# Designing a small helical binder against an acyl carrier protein

The target is an acyl carrier protein from Bacillaceae.

Target sequence: MKIAFEIVAKHISEIAHVPIDNIKKESKFQDDLGIDSLKLVNLFIQLAEVTGVEFNRFLLAEDLKTVGGIYFAITKGEDNDNN

Starting binder: SPGEWLDNVRKYPRITYEVASLIVKGEPELIEEVLEDVDEETAEEIRELARKAQELVARQLARQ

A model of the two together, with the target as the first chain:
Amino acid sequence: MKIAFEIVAKHISEIAHVPIDNIKKESKFQDDLGIDSLKLVNLFIQLAEVTGVEFNRFLLAEDLKTVGGIYFAITKGEDNDNN
Amino acid sequence: SPGEWLDNVRKYPRITYEVASLIVKGEPELIEEVLEDVDEETAEEIRELARKAQELVARQLARQ
Repeated sequence: MKIAFEIVAKHISEIAHVPIDNIKKESKFQDDLGIDSLKLVNLFIQLAEVTGVEFNRFLLAEDLKTVGGIYFAITKGEDNDNN
Repeated sequence: SPGEWLDNVRKYPRITYEVASLIVKGEPELIEEVLEDVDEETAEEIRELARKAQELVARQLARQ
């Protein structure tokens, strides 16, 4: 099942109080969106609940600084099945 | 890499990320050791987050 970026962006928008249209894969959680580590782990819990993705995939993602990094951890390379 | 990410998280509330990692590893009994140096107000927030994460992980395991 493929998870839409808009679902991820919606949860980030709610936590950061940023319009969803301003959330890009290049957005940095702390520098661009003001999401600290406590809020970020809370986001991981919410996304794992909504998406069914195992919680540990968020913690082990290669790039947790950016929205795109988390999105790739959830979808694991949309055209790539090595997960 | 996870090492680089952990270093960045450690500049802020690194304790929060470390607690989440213990839950993922199945070592929640070590959480209180991590919280020994944390003020009680912050420790309570982290414990609440840890409880949510443990419940989530337990629910995910139960779905198999």

Structures and outcomes alike are computed, not measured, so every effect described here is likely but unverified.

## 1. R59Y/Q60F

With R59Y/Q60F in place, the target is predicted to be engaged much worse than by the working design, here the starting binder. Both positions sit on the binder's third helix. R59 forms a salt bridge with the target's E49, while the side chain of Q60 hydrogen-bonds to the backbone of V53 and F55 and rests against E54. The model finds no reliable placement for the new pair, so their contacts can't be read. Neither aromatic ring can replace the arginine's charge, and phenylalanine can't hydrogen-bond through its side chain, which probably hurts. The two effects can't be separated, and both original residues stay.

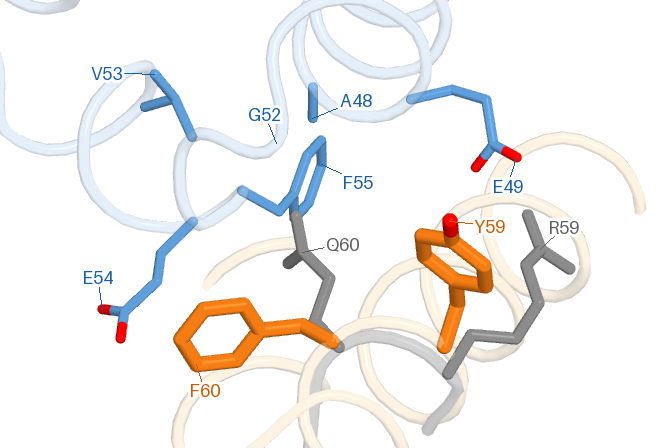
Close-up of R59Y and Q60F, the variant laid onto the earlier design's pose, with the old side chains gray, the new ones orange and target residues including E49, V53, E54 and F55 blue. Here and below, any dashes link polar atoms that lie close in one sampled model; a bond that most other predictions lack is treated as absent in the text.

## 2. W5Y/V24L

With W5Y/V24L, binding is predicted to come out weaker than for the working design. Both residues belong to the binder's first helix. W5 lies against the target's L40, L64 and K65, and V24 against F55 and N56. In the variant, neither Y5 nor L24 keeps a lasting contact with the target, and T16's new contact with S37 doesn't make up for that. Tyrosine is smaller than tryptophan and may cover less of the surface, but the pair doesn't show which mutation does the damage. The working design keeps W5 and V24.

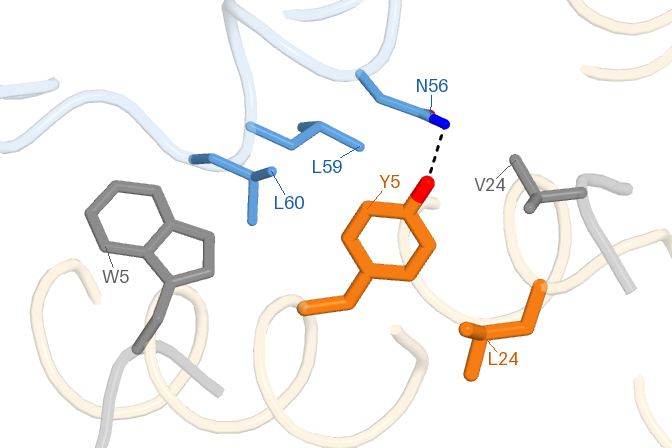
Close-up of W5Y and V24L, the old binder laid onto the new pose, with target residues N56, L59 and L60.

## 3. V24A

V24A on its own is predicted to improve affinity for the target, and it is carried forward. The mutation trims a side chain on the first helix that touches the target's F55 and N56. A24 keeps only N56, yet its neighbors gain: T16 now hydrogen-bonds to S37 and also packs against it, and A20 reaches V41. The smaller residue probably lets the helix sit more comfortably here, so that one lost contact is repaid by several nearby.

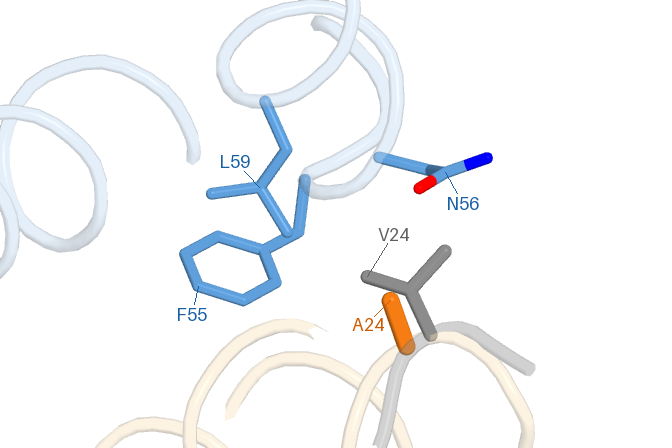
Close-up of V24A, with target residues F55, N56 and L59.

## 4. Q60E

In silico, the Q60E variant's affinity declines sharply relative to the working design. Before the change, the Q60 side chain hydrogen-bonds to the backbone of the target's V53 and F55 in the loop and at the helix start beyond it, and it packs against E54. Glutamate is almost the same size, but the model can't place it with any confidence. The likely problem is charge: a negative side chain replaces a neutral one right beside the target's own negative E54. Q60 stays.

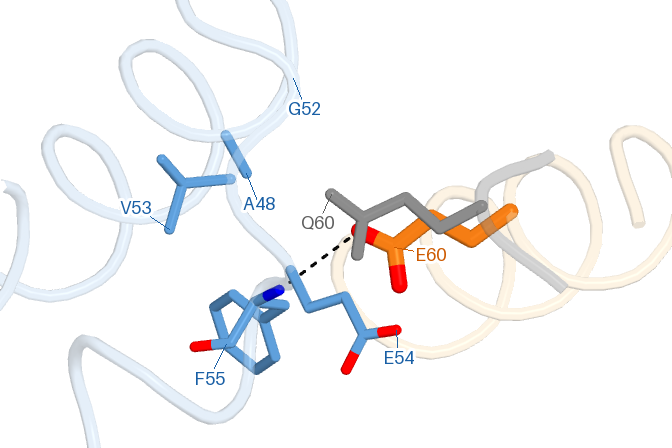
Close-up of Q60E, with target residues A48, G52, V53, E54 and F55.

## 5. Y12R/L56S

Carrying Y12R/L56S, the binder is predicted to attach to the target less firmly. On the first helix, Y12 makes only marginal contact with the target's S37, and R12 finds L38 instead. On the third helix, L56 is buried against I45, A48, E49 and F55, whereas S56 keeps just a hydrogen bond to E49. Swapping a greasy side chain for a small polar one in largely hydrophobic surroundings plausibly costs more than that bond returns, though Y12R may contribute too. Neither mutation is kept.

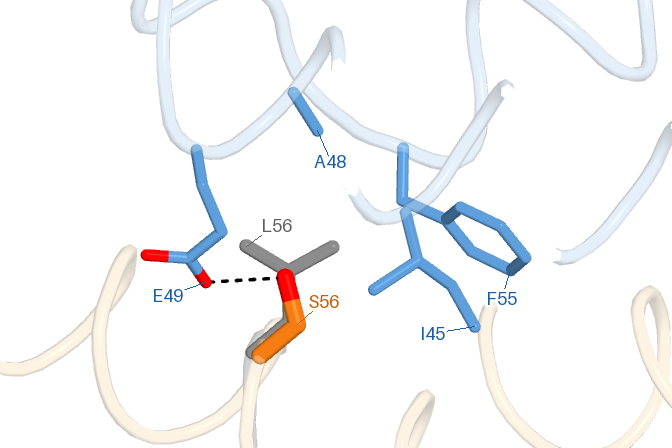
Close-up of L56S, with target residues I45, A48, E49 and F55.

## 6. T16Q

Once T16Q is introduced, the binder becomes a much weaker one, by prediction. T16 is on the first helix, where it hydrogen-bonds to the target's S37 and packs against S37, L38 and V41. Q16 has no dependable position in the model, so what replaces those contacts is unknown. Glutamine is longer and more polar than threonine, and probably fits poorly where a compact side chain meets both a serine and two hydrophobic residues. T16 remains.

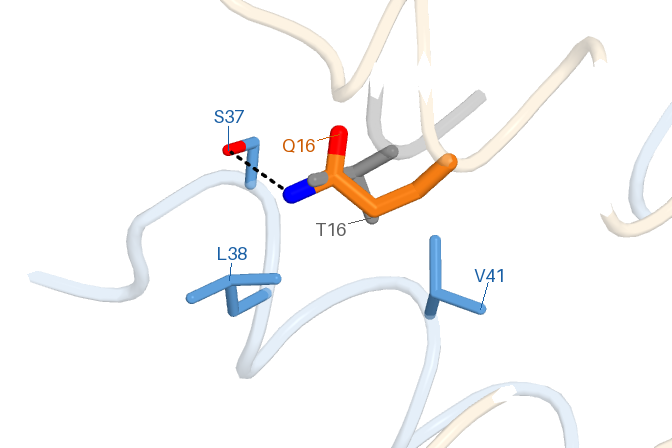
Close-up of T16Q, with target residues S37, L38 and V41.

## 7. A24N/K52F

With A24N/K52F in place, the target is predicted to be engaged much worse than by the working design. A24, on the first helix, rests against the target's N56. K52, on the third, only grazes N42 and I45. The model can't settle either replacement, so the new contacts are uncertain. Asparagine restores bulk and adds polarity at position 24, while phenylalanine swaps a charge for a large ring at position 52. Either could be responsible, and the working design is unchanged.

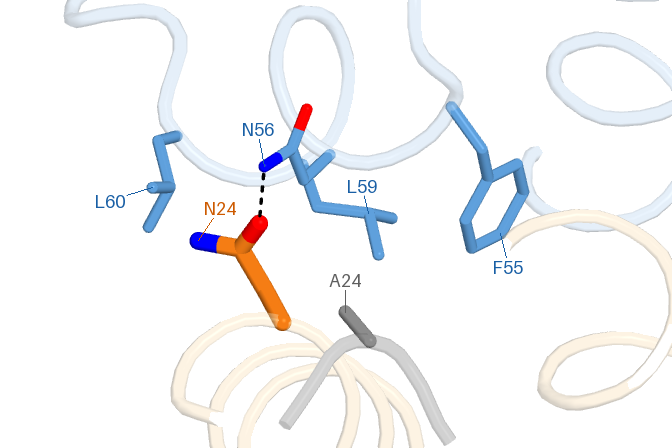
Close-up of A24N, with target residues F55, N56, L59 and L60.

## 8. E45D/L49P

With E45D/L49P, binding is predicted to come out weaker than for the working design. Both positions are on the third helix. E45 scarcely meets the target's L38, and D45 packs against it more fully. L49 does more work, lying against L38, V41, N42 and I45; P49 loses L38 and only skims the other three. Proline's smaller side chain probably fills this hydrophobic patch less well, but the pairing leaves the blame unproven. E45 and L49 stay.

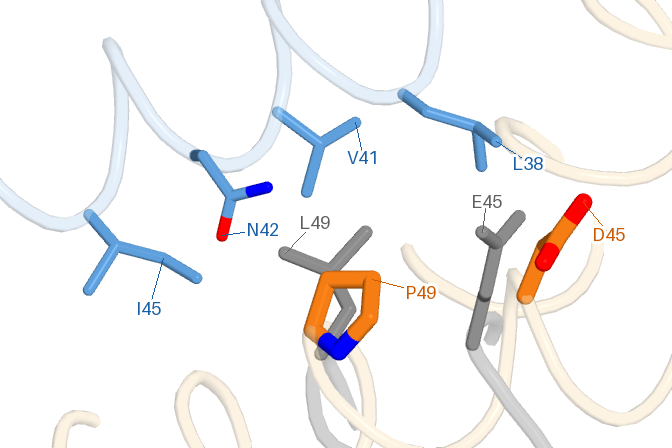
Close-up of E45D and L49P, with target residues L38, V41, N42 and I45.

## 9. L49F/L56F

L49F/L56F is predicted to weaken affinity for the target by a wide margin. The two leucines share a face of the third helix: L49 covers the target's L38, V41, N42 and I45, and L56 covers I45, A48, E49 and F55. Both new residues are still hydrophobic, but neither gets a trustworthy position in the model. Two large rings on one face may simply be too bulky for the space. Whether one alone would be tolerated is not shown, and both leucines are retained.

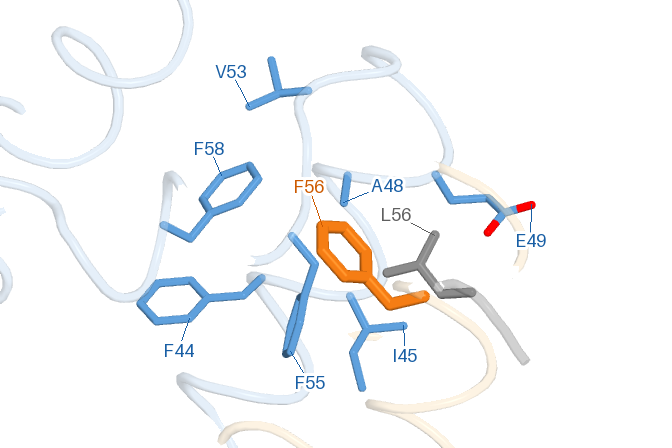
Close-up of L56F, the variant laid onto the earlier design's pose, with target residues including I45, A48, E49 and F55.

## 10. A20I

In silico, the A20I variant's affinity falls far below that of the working design. A20 sits on the first helix against the target's V41, F55 and L59, and I20 touches the same three residues. The visible loss is elsewhere, on the third helix, where L49 no longer packs against I45. The added bulk at position 20 probably disturbs a close fit between the helices and the target, even though isoleucine suits the hydrophobic surroundings. A20 stays.

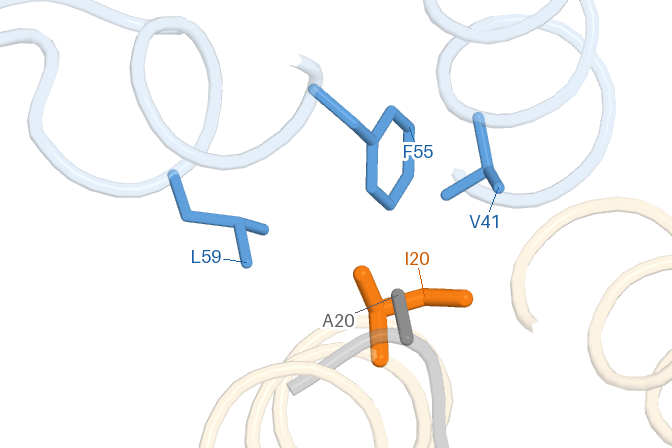
Close-up of A20I, with target residues V41, F55 and L59.

## 11. Q60T

Carrying Q60T, the binder is predicted to attach to the target much less firmly. Q60 on the third helix still provides side-chain hydrogen bonds to the backbone of the target's V53 and F55, along with packing on E54. T60 can't be placed reliably. Threonine is polar and uncharged like glutamine, but shorter, so it probably can't span the same distance. The working design keeps its glutamine.

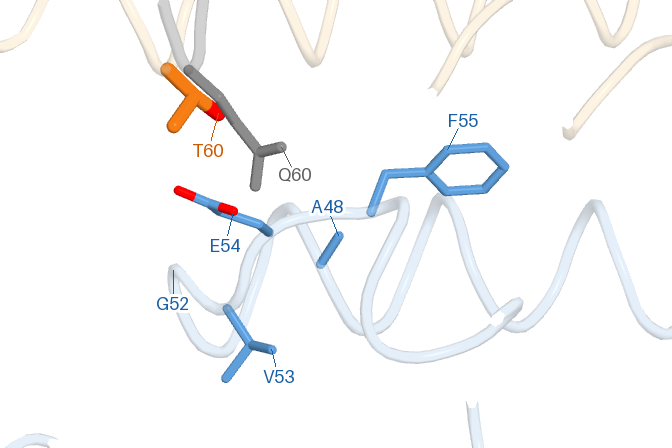
Close-up of Q60T, with target residues A48, G52, V53, E54 and F55.

## 12. A20E

Once A20E is introduced, the binder becomes a far weaker one, according to the model. The alanine it replaces, on the first helix, nestles against the target's V41, F55 and L59. No dependable pose emerges for E20. Glutamate is both larger than alanine and charged, and a charge facing three hydrophobic residues is likely to be costly. A20 is retained.

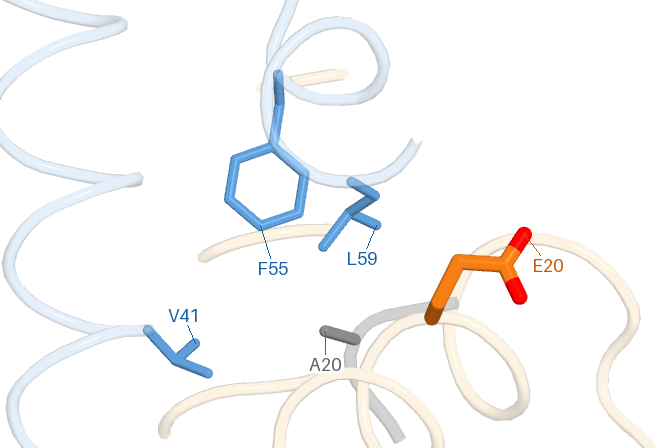
Close-up of A20E, with target residues V41, F55 and L59.

## 13. E45K/Q60E

With E45K/Q60E in place, the target is predicted to be engaged much worse than by the working design. Both mutations are on the third helix. E45 barely meets the target's L38, while Q60 holds the backbone of V53 and F55 and packs on E54. Neither new side chain is placed with confidence. Q60E alone already causes a large predicted loss, probably through its negative charge near E54, so this result says little about E45K. Both positions revert.

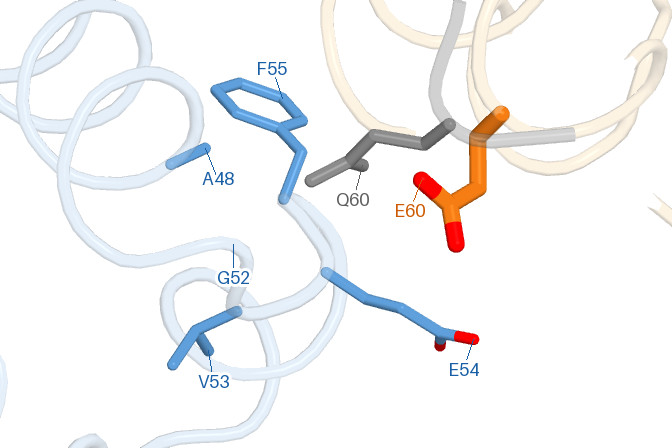
Close-up of Q60E, here combined with E45K, with target residues A48, G52, V53, E54 and F55.

## 14. I46M/Q60E

With I46M/Q60E, binding is predicted to come out much weaker than for the working design. I46, on the third helix, has only a slight contact with the target's L38, and Q60 makes its usual hydrogen bonds to the backbone of V53 and F55. The model is unsure where M46 and E60 go. Again the glutamate is enough to account for a large loss, so the effect of I46M stays hidden. The working design is unaltered.

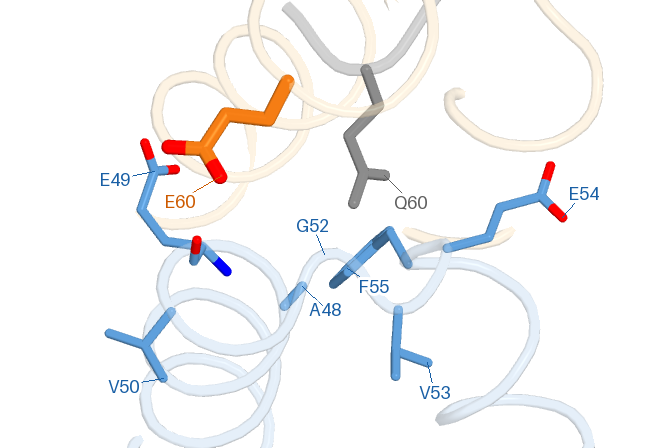
Close-up of Q60E, here combined with I46M, the variant laid onto the earlier design's pose, with target residues including V53, E54 and F55.

## 15. V57M

V57M is predicted to weaken affinity for the target severely. V57 lies on the third helix against the target's F55, and M57 makes that same contact. The losses are at its neighbors: A20 lets go of V41, and Q60 no longer packs on E54. Methionine is longer than valine, and the extra length probably pushes nearby parts of the interface out of place. V57 stays.

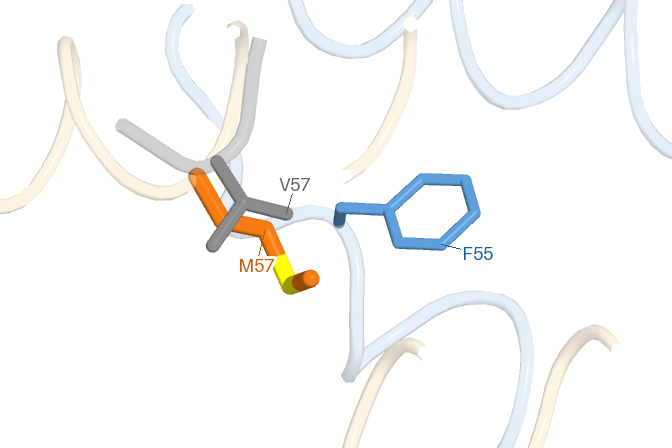
Close-up of V57M, with target residue F55.

## 16. K11L/P13L

In silico, the K11L/P13L variant's affinity improves greatly over the working design, and both mutations are carried forward. They sit on the first helix. Position 11 has no lasting contact with the target before or after. P13 barely meets S37, but L13 packs against V41, F44, F55, F58 and L59. The binder also shifts on the target: W5 gains F29, Q30 and a side-chain hydrogen bond to the backbone of I35, while T16 gives up S37 and L38. A larger hydrophobic side chain among so many hydrophobic residues is the probable source of the gain. The contacts point to P13L, though K11L was never tested apart from it.

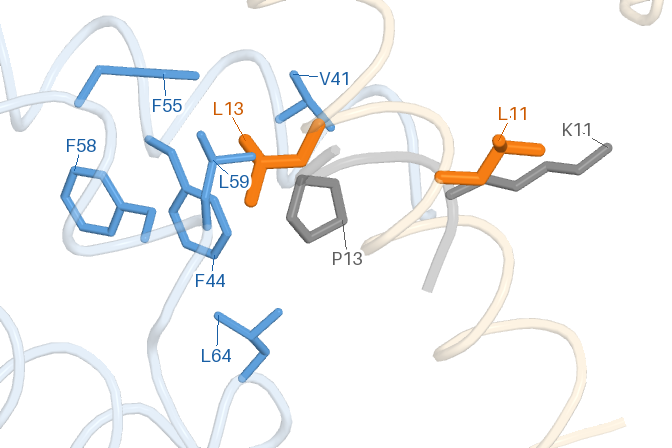
Close-up of K11L and P13L, the old binder laid onto the new pose, with target residues V41, F44, F55, F58, L59 and L64.

## 17. Y17F

Carrying Y17F, the binder is predicted to attach to the target with about equal firmness. In the working design, Y17 on the first helix packs against the target's F55 and L59, and F17 does exactly the same. The mutation removes only a hydroxyl group, which makes no hydrogen bond to the target in this pose. The aromatic ring is probably what counts here. With nothing gained, Y17 stays.

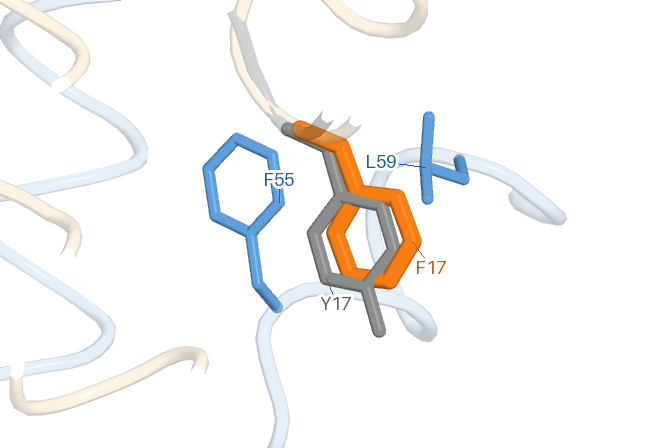
Close-up of Y17F, with target residues F55 and L59.

## 18. T42V/Q64H

Once T42V/Q64H is introduced, the binder becomes neither clearly tighter nor clearly weaker, by prediction. T42, on the third helix, packs against the target's L38, and V42 does likewise. Q64, at the binder's loose C-terminal end, hardly touches E54, whereas H64 hydrogen-bonds to it. L6 also picks up a contact with L64. The contacts don't explain why these additions bring no visible benefit. The working design is left as it was.

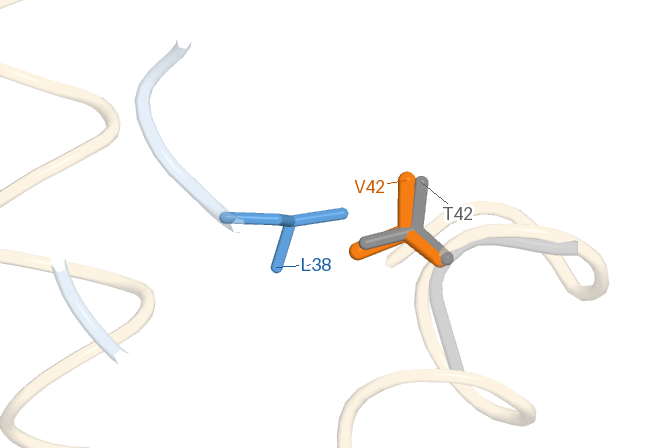
Close-up of T42V, with target residue L38.

## 19. R10K/L56F

With R10K/L56F in place, the target is predicted to be engaged worse than by the working design. On the first helix, the R10 side chain hydrogen-bonds to the backbone of the target's A61 and E62 and packs on L64; K10 keeps only the packing. On the third helix, L56 touches just A48 in this pose, while F56 adds E49 and F55. W5 also gains a hydrogen bond from its own backbone to S37. The loss of R10's hydrogen bonds may outweigh these gains, but the two mutations aren't separated. Neither is adopted.

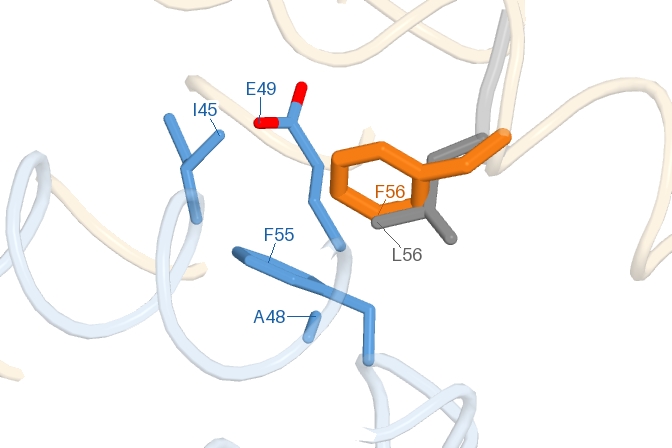
Close-up of L56F, with target residues I45, A48, E49 and F55.

## The final design

The best design overall is the starting binder with V24A, K11L and P13L. It is predicted to bind far more tightly than the start.

Final binder: SPGEWLDNVRLYLRITYEVASLIAKGEPELIEEVLEDVDEETAEEIRELARKAQELVARQLARQ

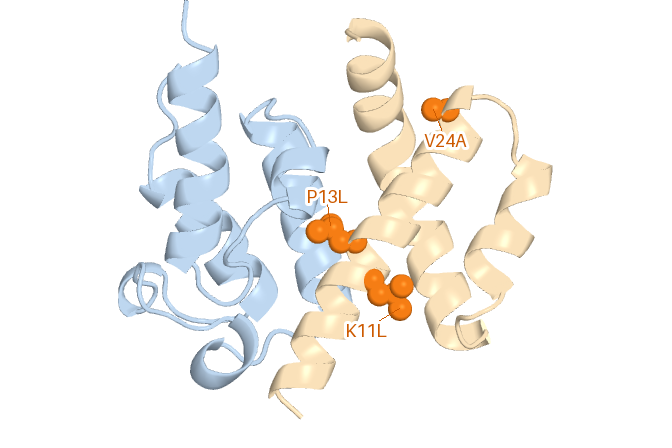
The whole final complex, with the target pale blue, the binder pale orange and the side chains that differ from the start shown as orange spheres.

## What this target wants from a binder

The predictions favor a first helix that presents hydrophobic side chains of carefully matched size. Position 13 carries the clearest gain: a leucine there meets the target's V41, F44, F55, F58 and L59, although it arrived together with K11L. Position 20 calls for something small, since both isoleucine and glutamate cost a great deal. Alanine is also favored at position 24, where it beats valine; leucine and asparagine appear only in losing pairs, so their own effects are open. Position 17 wants an aromatic ring, with or without the hydroxyl.

Polar contacts matter at the edges. Q60 is the most consistent case: its side chain holds the backbone of the target's V53 and F55, and glutamate and threonine each bring a large predicted loss alone. Phenylalanine fails there too, though only alongside R59Y. Threonine is strongly preferred to glutamine at position 16, at least in the pose where that was tested. R10 probably helps by gripping the backbone of A61 and E62, and W5 by spanning the target's F29 to L40 stretch and K65, but neither was tested alone.

On the third helix, leucine is the safest choice at 49 and 56, where every alternative came in a losing pair, and valine at 57, where methionine costs a lot. The things to avoid are extra bulk at the tight positions 20 and 57, a charge against the hydrophobic patch at position 20, and a negative charge beside E54.